Q: Which surface of the target does the binder cover?

A: The target is an isochorismatase-like domain-containing protein from the Terrabacteria group. The binder, a 66-residue minibinder, lies across a patch of helical residues and neighbouring loops rich in acidic side chains. All structures and binding changes here are computed predictions, with nothing measured in the lab.

Q: Here is the target: MIDPSSTALIMIDMQNGFINEASPLCIAGAKKSIPACRRVLEYARENVVPVYHVVRRYAADGSDVEPCRYDIWKDERPLSDACPEEIGSLEPAELAPLADEVTVVKPRFSAFFQTDLHARLQKQGIDTLLLTGTTTPNCIRSTCYDALSYNYDVIVVEDATSSRNEDVQRANMEDMAFIGARIIRSVDL

And the starting binder, our first baseline: MKYKLDAAAAEELIRLLAGRDDAELARSFLASQGQDTSAIDLSKPYYIFIYRARDGEIVVSPKEKK

The predicted pose of the binder on its target:
Amino acid sequence: MIDPSSTALIMIDMQNGFINEASPLCIAGAKKSIPACRRVLEYARENVVPVYHVVRRYAADGSDVEPCRYDIWKDERPLSDACPEEIGSLEPAELAPLADEVTVVKPRFSAFFQTDLHARLQKQGIDTLLLTGTTTPNCIRSTCYDALSYNYDVIVVEDATSSRNEDVQRANMEDMAFIGARIIRSVDL
Amino acid sequence: MKYKLDAAAAEELIRLLAGRDDAELARSFLASQGQDTSAIDLSKPYYIFIYRARDGEIVVSPKEKK
Repeated sequence: MIDPSSTALIMIDMQNGFINEASPLCIAGAKKSIPACRRVLEYARENVVPVYHVVRRYAADGSDVEPCRYDIWKDERPLSDACPEEIGSLEPAELAPLADEVTVVKPRFSAFFQTDLHARLQKQGIDTLLLTGTTTPNCIRSTCYDALSYNYDVIVVEDATSSRNEDVQRANMEDMAFIGARIIRSVDL
Repeated sequence: MKYKLDAAAAEELIRLLAGRDDAELARSFLASQGQDTSAIDLSKPYYIFIYRARDGEIVVSPKEKK
């Protein structure tokens, strides 16, 4: 059970450059999570739960790409204005933001790192986060841990998250549950 | 292969597909919109990607599964 009046949906990195298999940054499980992501998004819209689309947008010259990712990024330049739209920074049509939903551009993995997300959530009186998006072991998990460090209650919607394979998905979901995140499925909303 | 739809048609296709990679349904819908769907070979499995182009149009991109 969640309280819509103090809950926000955080949808992380559900962008063409992470979903489309043409992208060097494609996450194999991301496409199959879209129906669950859309279910959670529709739930949030129907129940007036604030929606935050947290996204990557790289400069065309690669100046803001993290060093550890640069070699895989540099040729096709996904998530930038320099690449084909099918691997660009926009979200797929199923998950496209509405005008009253917030977009937060993050430079790194955690949705909180060097962003104004925490300040925005505090202004809205949010104490609970619904986490969706990709990838479970990286951007989701780092965001989960930062949120717990700020004393948010964290709910991870497991079928609305994704990893490169099921073993990675299971292991990371178990660890987030172990440290205090609540794990649900999209149909439990 | 890439097919362009306006927003209303794209939302209808999204609703009909409901997240499934259903090439037969997608081909039928695209044909009903006047598209030349002869390149979609229903003997093969597909991913159905739906994304926004920079000009604001919606692109439906069936991609054969490897």

Does R54T improve the predicted fit to the target?

A: No, predicted binding worsens. The binder's Arg54 sits in a loop just after its second strand. It hydrogen-bonds to the backbone of the target's Cys83 and engages Glu85 through packing, a backbone hydrogen bond and a salt bridge. With threonine, no reliable bound arrangement emerges, perhaps because a short, neutral side chain cannot span the gap to that acidic loop.

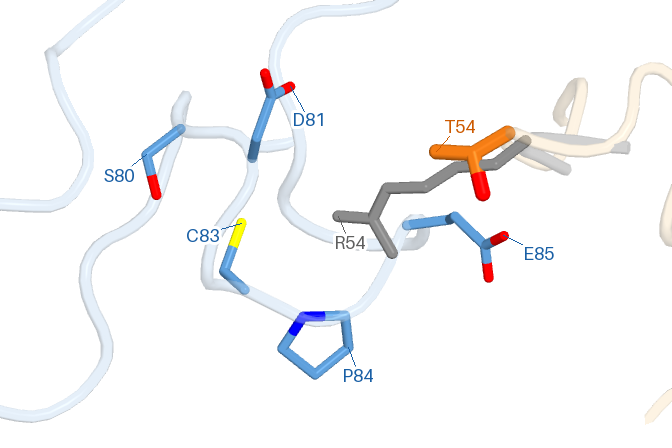
R54T laid onto the baseline's pose near target residues Ser80, Asp81, Cys83, Pro84 and Glu85, with the old side chain gray, the new one orange and the target's residues blue. The close-ups each come from a single predicted structure, whose polar contacts are dashed; the text counts only contacts that most of the models share.

Q: Does R54N raise, lower or preserve modelled binding?

A: It lowers it. Asparagine can form hydrogen bonds, but lacks arginine's length and charge, and again the binder finds no dependable placement. Polarity alone seems insufficient beside the target's Cys83 and Glu85.

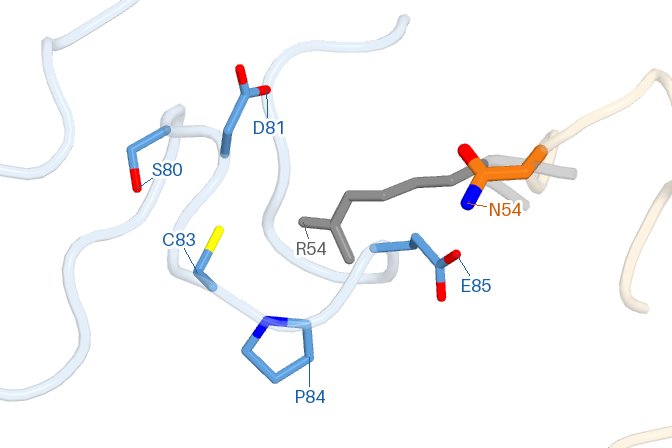
R54N laid onto the baseline's pose, with target residues Asp81, Cys83 and Glu85.

Q: Is the combined effect of A31E, Y47K and F49Y on predicted affinity positive, negative or null?

A: Strongly positive, and this mutant becomes the baseline. On the binder's second strand, Tyr47 rested against the target's Glu21 and Lys31. Lys47 still leans on Lys31 and now forms a salt bridge with Glu21. Tyr49 keeps phenylalanine's packing against the target's Ile19, Asn20 and Lys31, and adds a hydrogen bond to the Glu21 backbone, presumably through its hydroxyl. Position 31, in the binder's second helix, makes no lasting contact before or after.

Farther along the strand, Ile50 gains contact with the target's Glu94, while Arg52 meets Ala93 and hydrogen-bonds to the Glu91 backbone. The swaps arrive together, so none can take sole credit.

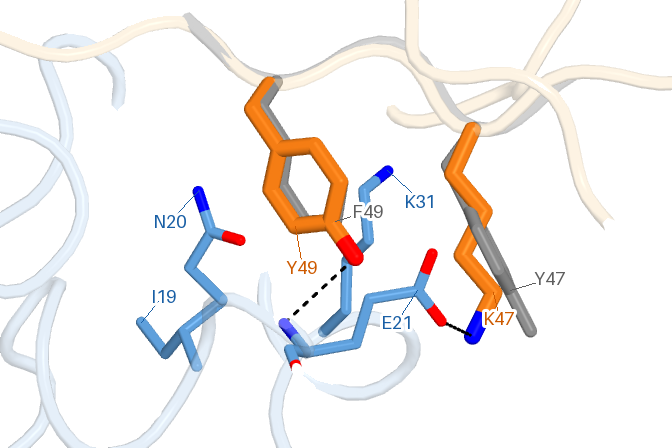
F49Y and Y47K beside target residues Ile19, Asn20, Glu21 and Lys31.

Q: Is the P62V mutant expected to keep, gain or lose binding?

A: It is likely to gain binding, and it takes over as the baseline. Neither proline nor valine at this position in the binder's third strand touches the target consistently, and Lys47 even stops packing against the target's Lys31. The contacts do not explain the gain. Valine generally suits strands better than proline, so a steadier binder fold is one possibility.

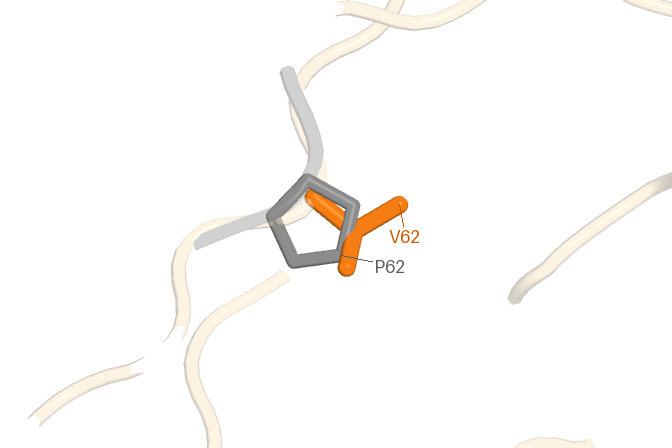
P62V, with no target residue close enough to be drawn.

Q: How is predicted binding affected by K2D, K47A and R54Q together?

A: Negatively. Lys2, on the binder's first strand, had a salt bridge with the target's Glu86, and aspartate puts a like charge there instead. Ala47 gives up the bridge to Glu21 and only grazes Lys31. Gln54 loses arginine's hydrogen bonds and merely brushes Asp81 and Glu85. The binder's Lys63 picks up a salt bridge with Glu86, apparently too little compensation. Removing positive charge from an acidic surface is a plausible cause, though the swaps cannot be judged separately.

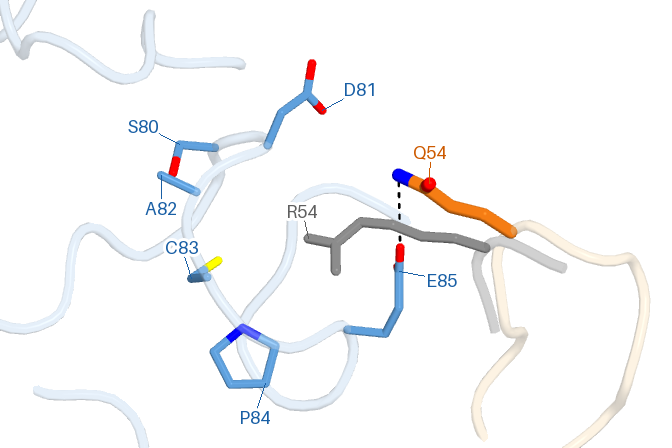
R54Q beside the target loop from Ser80 to Glu85.

Q: Can the Y49N mutant out-bind the baseline in the predictions?

A: No, it falls far short. Asn49 manages a hydrogen bond to the target's Glu21, but the ring's packing against Ile19, Asn20 and Lys31 disappears. The binder's Arg52 also loses its bond to the Glu91 backbone, although Lys63 gains a bridge to Glu86. A hydrogen bond seems a poor substitute for a broad aromatic face.

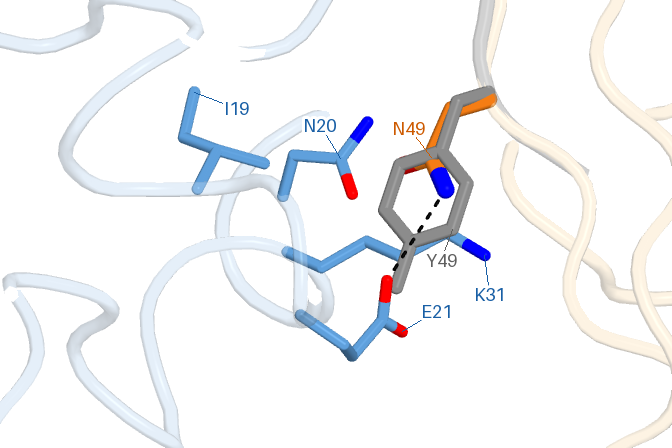
Y49N with target residues Ile19, Asn20, Glu21 and Lys31.

Q: Does K47N improve the modelled complementarity?

A: No, predicted binding is about the same, so Lys47 stays. Asparagine trades the salt bridge with the target's Glu21 for a hydrogen bond and packs against Lys31, while the binder's Arg52 slips off Ala93. This suggests position 47 can do without a positive charge if it keeps a polar link to Glu21.

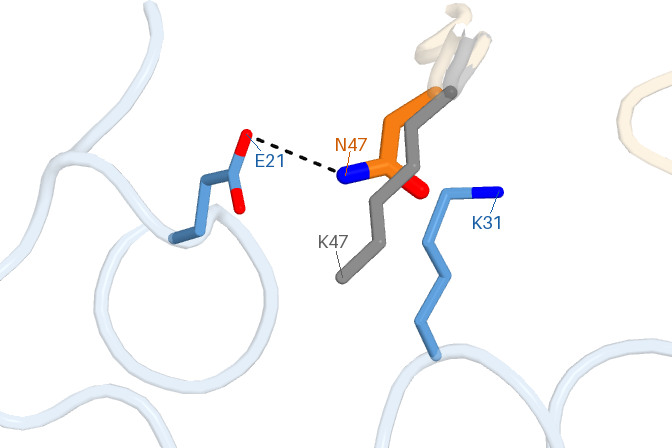
K47N next to the target's Glu21 and Lys31.

Q: Does E11D raise, lower or preserve computed binding?

A: It lowers it. Glu11, in the binder's first helix, forms a salt bridge with the target's helical Arg38. Aspartate carries the same charge but is one carbon shorter, and here it holds no consistent contact. The shorter reach probably makes the pairing harder to maintain.

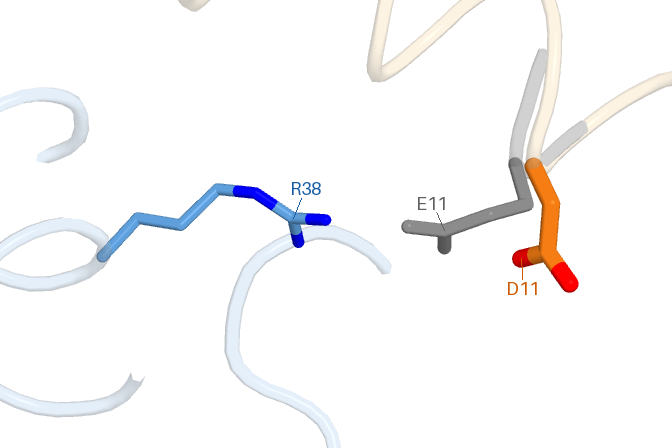
E11D and the target's Arg38.

Q: Is the effect of A18S, A53P and R54P on predicted affinity positive, negative or null?

A: Strongly negative. In the baseline, the binder's loop residue Ala18 lightly touches the target's Pro35, and Ala53, on the second strand, skims Glu85. Arg54 holds Cys83 and Glu85. The mutant has no trustworthy bound position. Consecutive prolines remove backbone hydrogen-bond donors and may distort the strand's end, on top of losing arginine, but each swap's share is unknown.

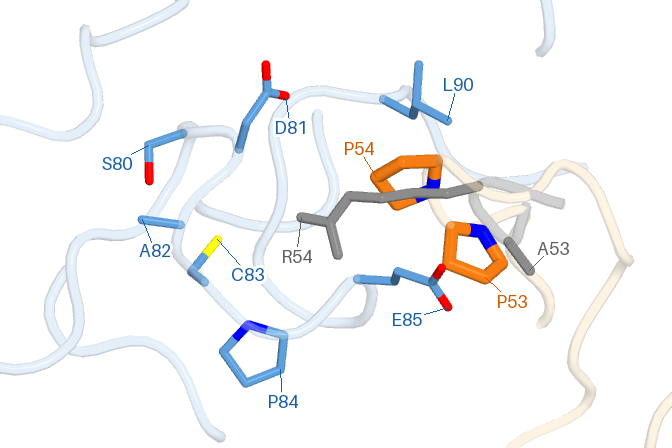
R54P and A53P laid onto the baseline's pose, with target residues Cys83, Glu85 and Leu90.

Q: Is the Y49S mutant expected to keep, gain or lose binding?

A: It is likely to lose a great deal. Serine has a hydroxyl but no ring to carry it outward. It makes only glancing contact with the target's Asn20 and Lys31, and both the Ile19 packing and the Glu21 backbone bond vanish. As with asparagine, the side chain appears too small for the site.

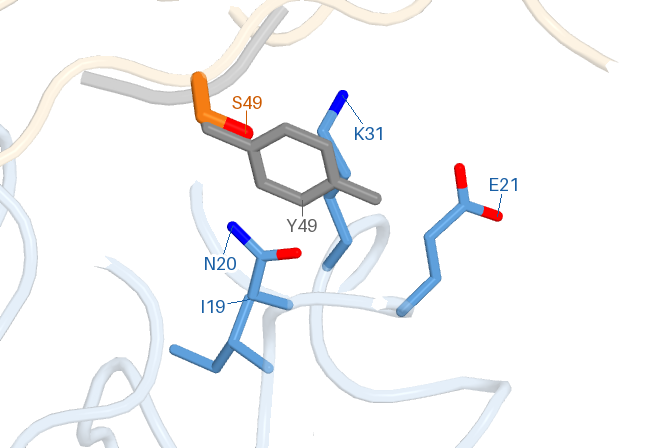
Y49S among target residues Ile19, Asn20, Glu21 and Lys31.

Q: How do R20S, F29Y and Y49D affect modelled binding?

A: Very negatively. The binder's Arg20, in a loop, and Phe29, in the second helix, have no regular target contacts in the baseline, whereas Tyr49 is closely engaged. The mutant settles into no convincing complex. Asp49 is the natural suspect, since it removes the ring and brings negative charge near the target's Glu21, but the other swaps could affect the fold.

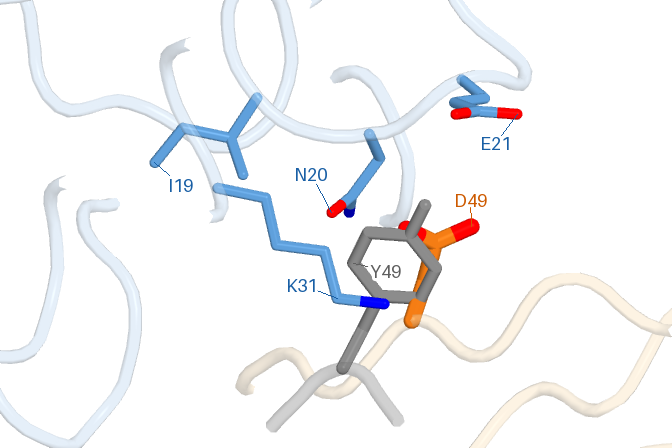
Y49D with target residues Ile19, Asn20, Glu21 and Lys31.

Q: Is the D55L mutant predicted to out-bind the baseline?

A: No, it falls short. Both aspartate and leucine at this binder loop position make only marginal contact with the target's Glu85, so the contacts offer no explanation. Aspartate often stabilizes turns, and might help shape the loop that presents Arg54.

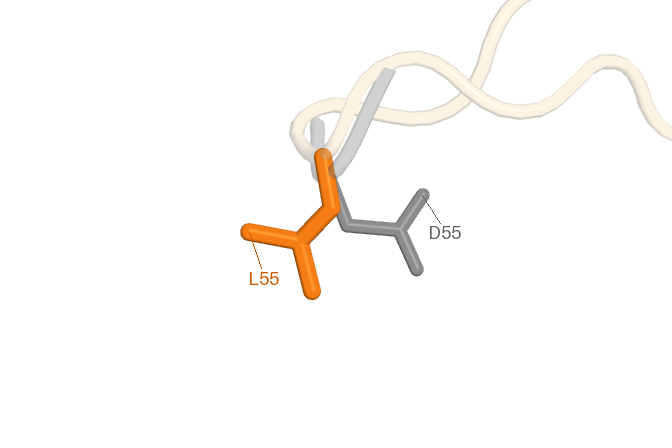
D55L, with no target residue near enough to appear.

Q: Does E11T give a better predicted fit?

A: No, predicted binding worsens. Threonine is short and uncharged, and the salt bridge to the target's Arg38 goes with nothing to replace it. Together with E11D, this suggests the position benefits from an acid with enough reach.

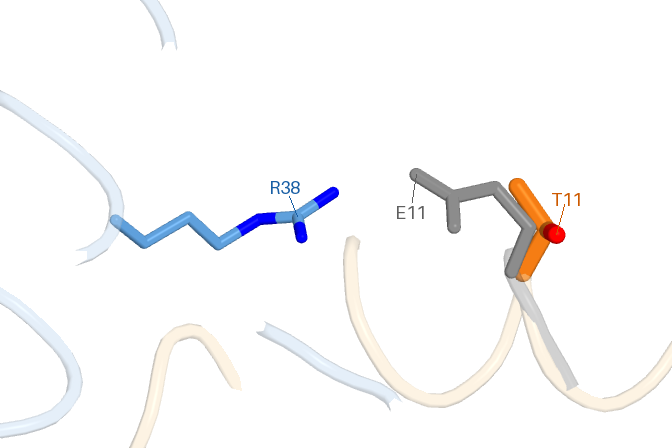
E11T and the target's Arg38.

Q: Do I14L, R54N and E64G together raise, lower or preserve predicted binding?

A: They lower it sharply. Ile14, in the binder's first helix, nestles against the target's Arg38, Ala93 and Glu94, while Glu64, on the third strand, has no persistent contact. The mutant yields no reliable complex in which to inspect their replacements. R54N alone had that effect on the starting design, so losing the hold on Cys83 and Glu85 may suffice, leaving the effects of Leu14 and Gly64 unresolved.

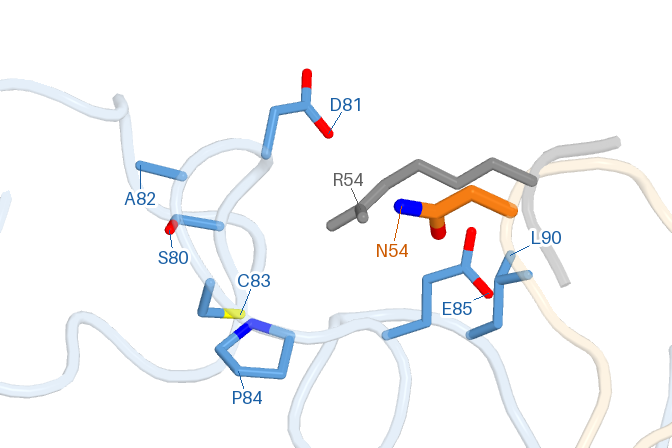
R54N laid onto the baseline's pose, with target residues Cys83, Glu85 and Leu90.

Q: Is the computed effect of R20S, K47Y and Y49F on affinity positive, negative or null?

A: Strongly negative. This restores the starting residues at binder positions 47 and 49. Tyr47 loses the salt bridge, though it packs against the target's Glu21 and Lys31 and hydrogen-bonds to the backbone of Ile19 and Glu21. Phe49 cannot make tyrosine's hydrogen bond and leaves Lys31, lying against Asn16, Ile19, Asn20 and Pro92. Binder position 20 stays out of steady contact.

Plentiful contacts evidently need not mean a better fit. The result supports the pairing of Lys47 and Tyr49, although R20S prevents a clean comparison.

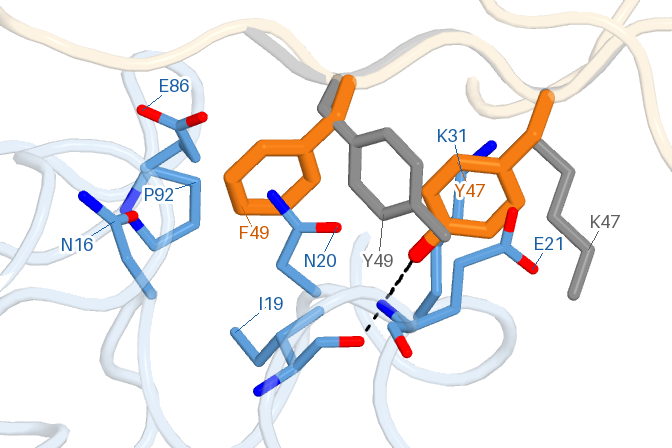
Y49F and K47Y with target residues including Asn16, Ile19, Glu21, Lys31 and Pro92.

Q: Is a mutant with E11D, I50L and R54L expected to keep, gain or lose binding?

A: It is likely to lose binding. Asp11 does bridge to the target's Arg38 this time, so that pairing is possible, if apparently less dependable. Leu50 retains the second strand's backbone-to-backbone hydrogen bond with Ala93, but packs against Glu94 instead of Ala93. The binder's Arg52 also loses touch with Ala93. Leu54 still rests on Glu85 but drops arginine's hydrogen bonds. Any of these changes could contribute.

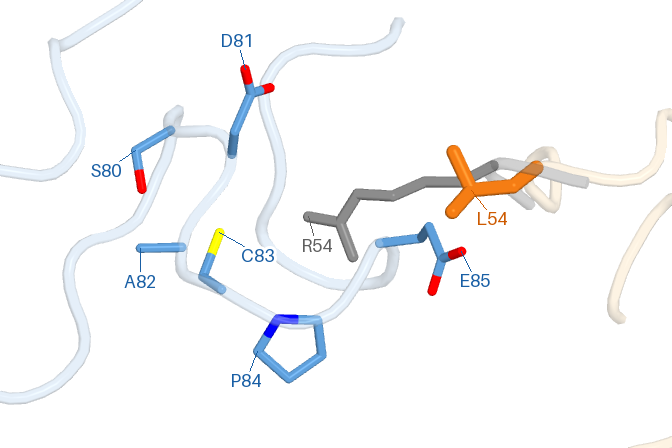
R54L beside the target loop from Ser80 to Glu85.

Q: Which design comes out best overall?

A: The baseline carrying A31E, Y47K, F49Y and P62V. It is predicted to bind far better than the start, with a confidently modelled interface.

Its sequence is: MKYKLDAAAAEELIRLLAGRDDAELARSFLESQGQDTSAIDLSKPYKIYIYRARDGEIVVSVKEKK

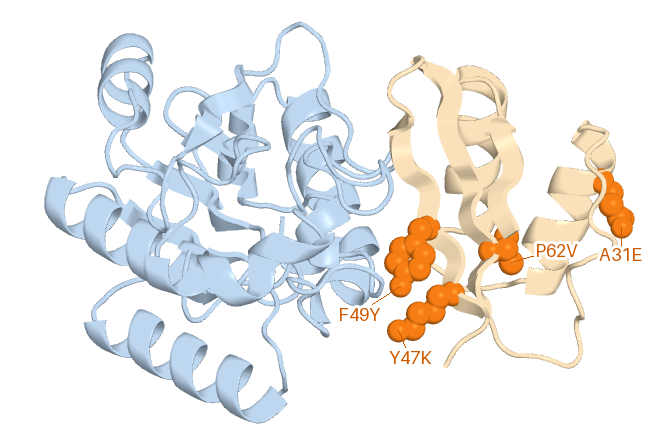
The whole final complex, with the target pale blue, the binder pale orange and side chains that differ from the start as orange spheres.

Q: What does this target want from a binder?

A: The predictions favor a strand that carries most of the interface, with the binder's Ile48 and Ile50 making backbone hydrogen bonds to the target's Lys31 and Ala93. Position 49 suits tyrosine, whose ring covers Ile19, Asn20 and Lys31 while it bonds to the Glu21 backbone. Position 47 accepts lysine or asparagine as a polar partner for Glu21. Just beyond the strand, long, positively charged Arg54 is favored against Cys83 and Glu85.

Around these, the predictions favor Glu11 opposite the target's Arg38, along with Asp55 and Val62, whose benefits may be indirect. Other contacts persist but are never tested alone: the binder's Lys2 with Glu86, Asp21 with Lys31, Ile14 with Arg38, Ala93 and Glu94, Tyr51 with Glu85 and Glu86, and Arg52 with the loop around Leu90.

The predictions argue against small side chains at 49, shorter ones at 11 and 54, and leucine at 55. On evidence from combined swaps only, they also discourage an acid facing Glu86 and prolines at the end of the binding strand.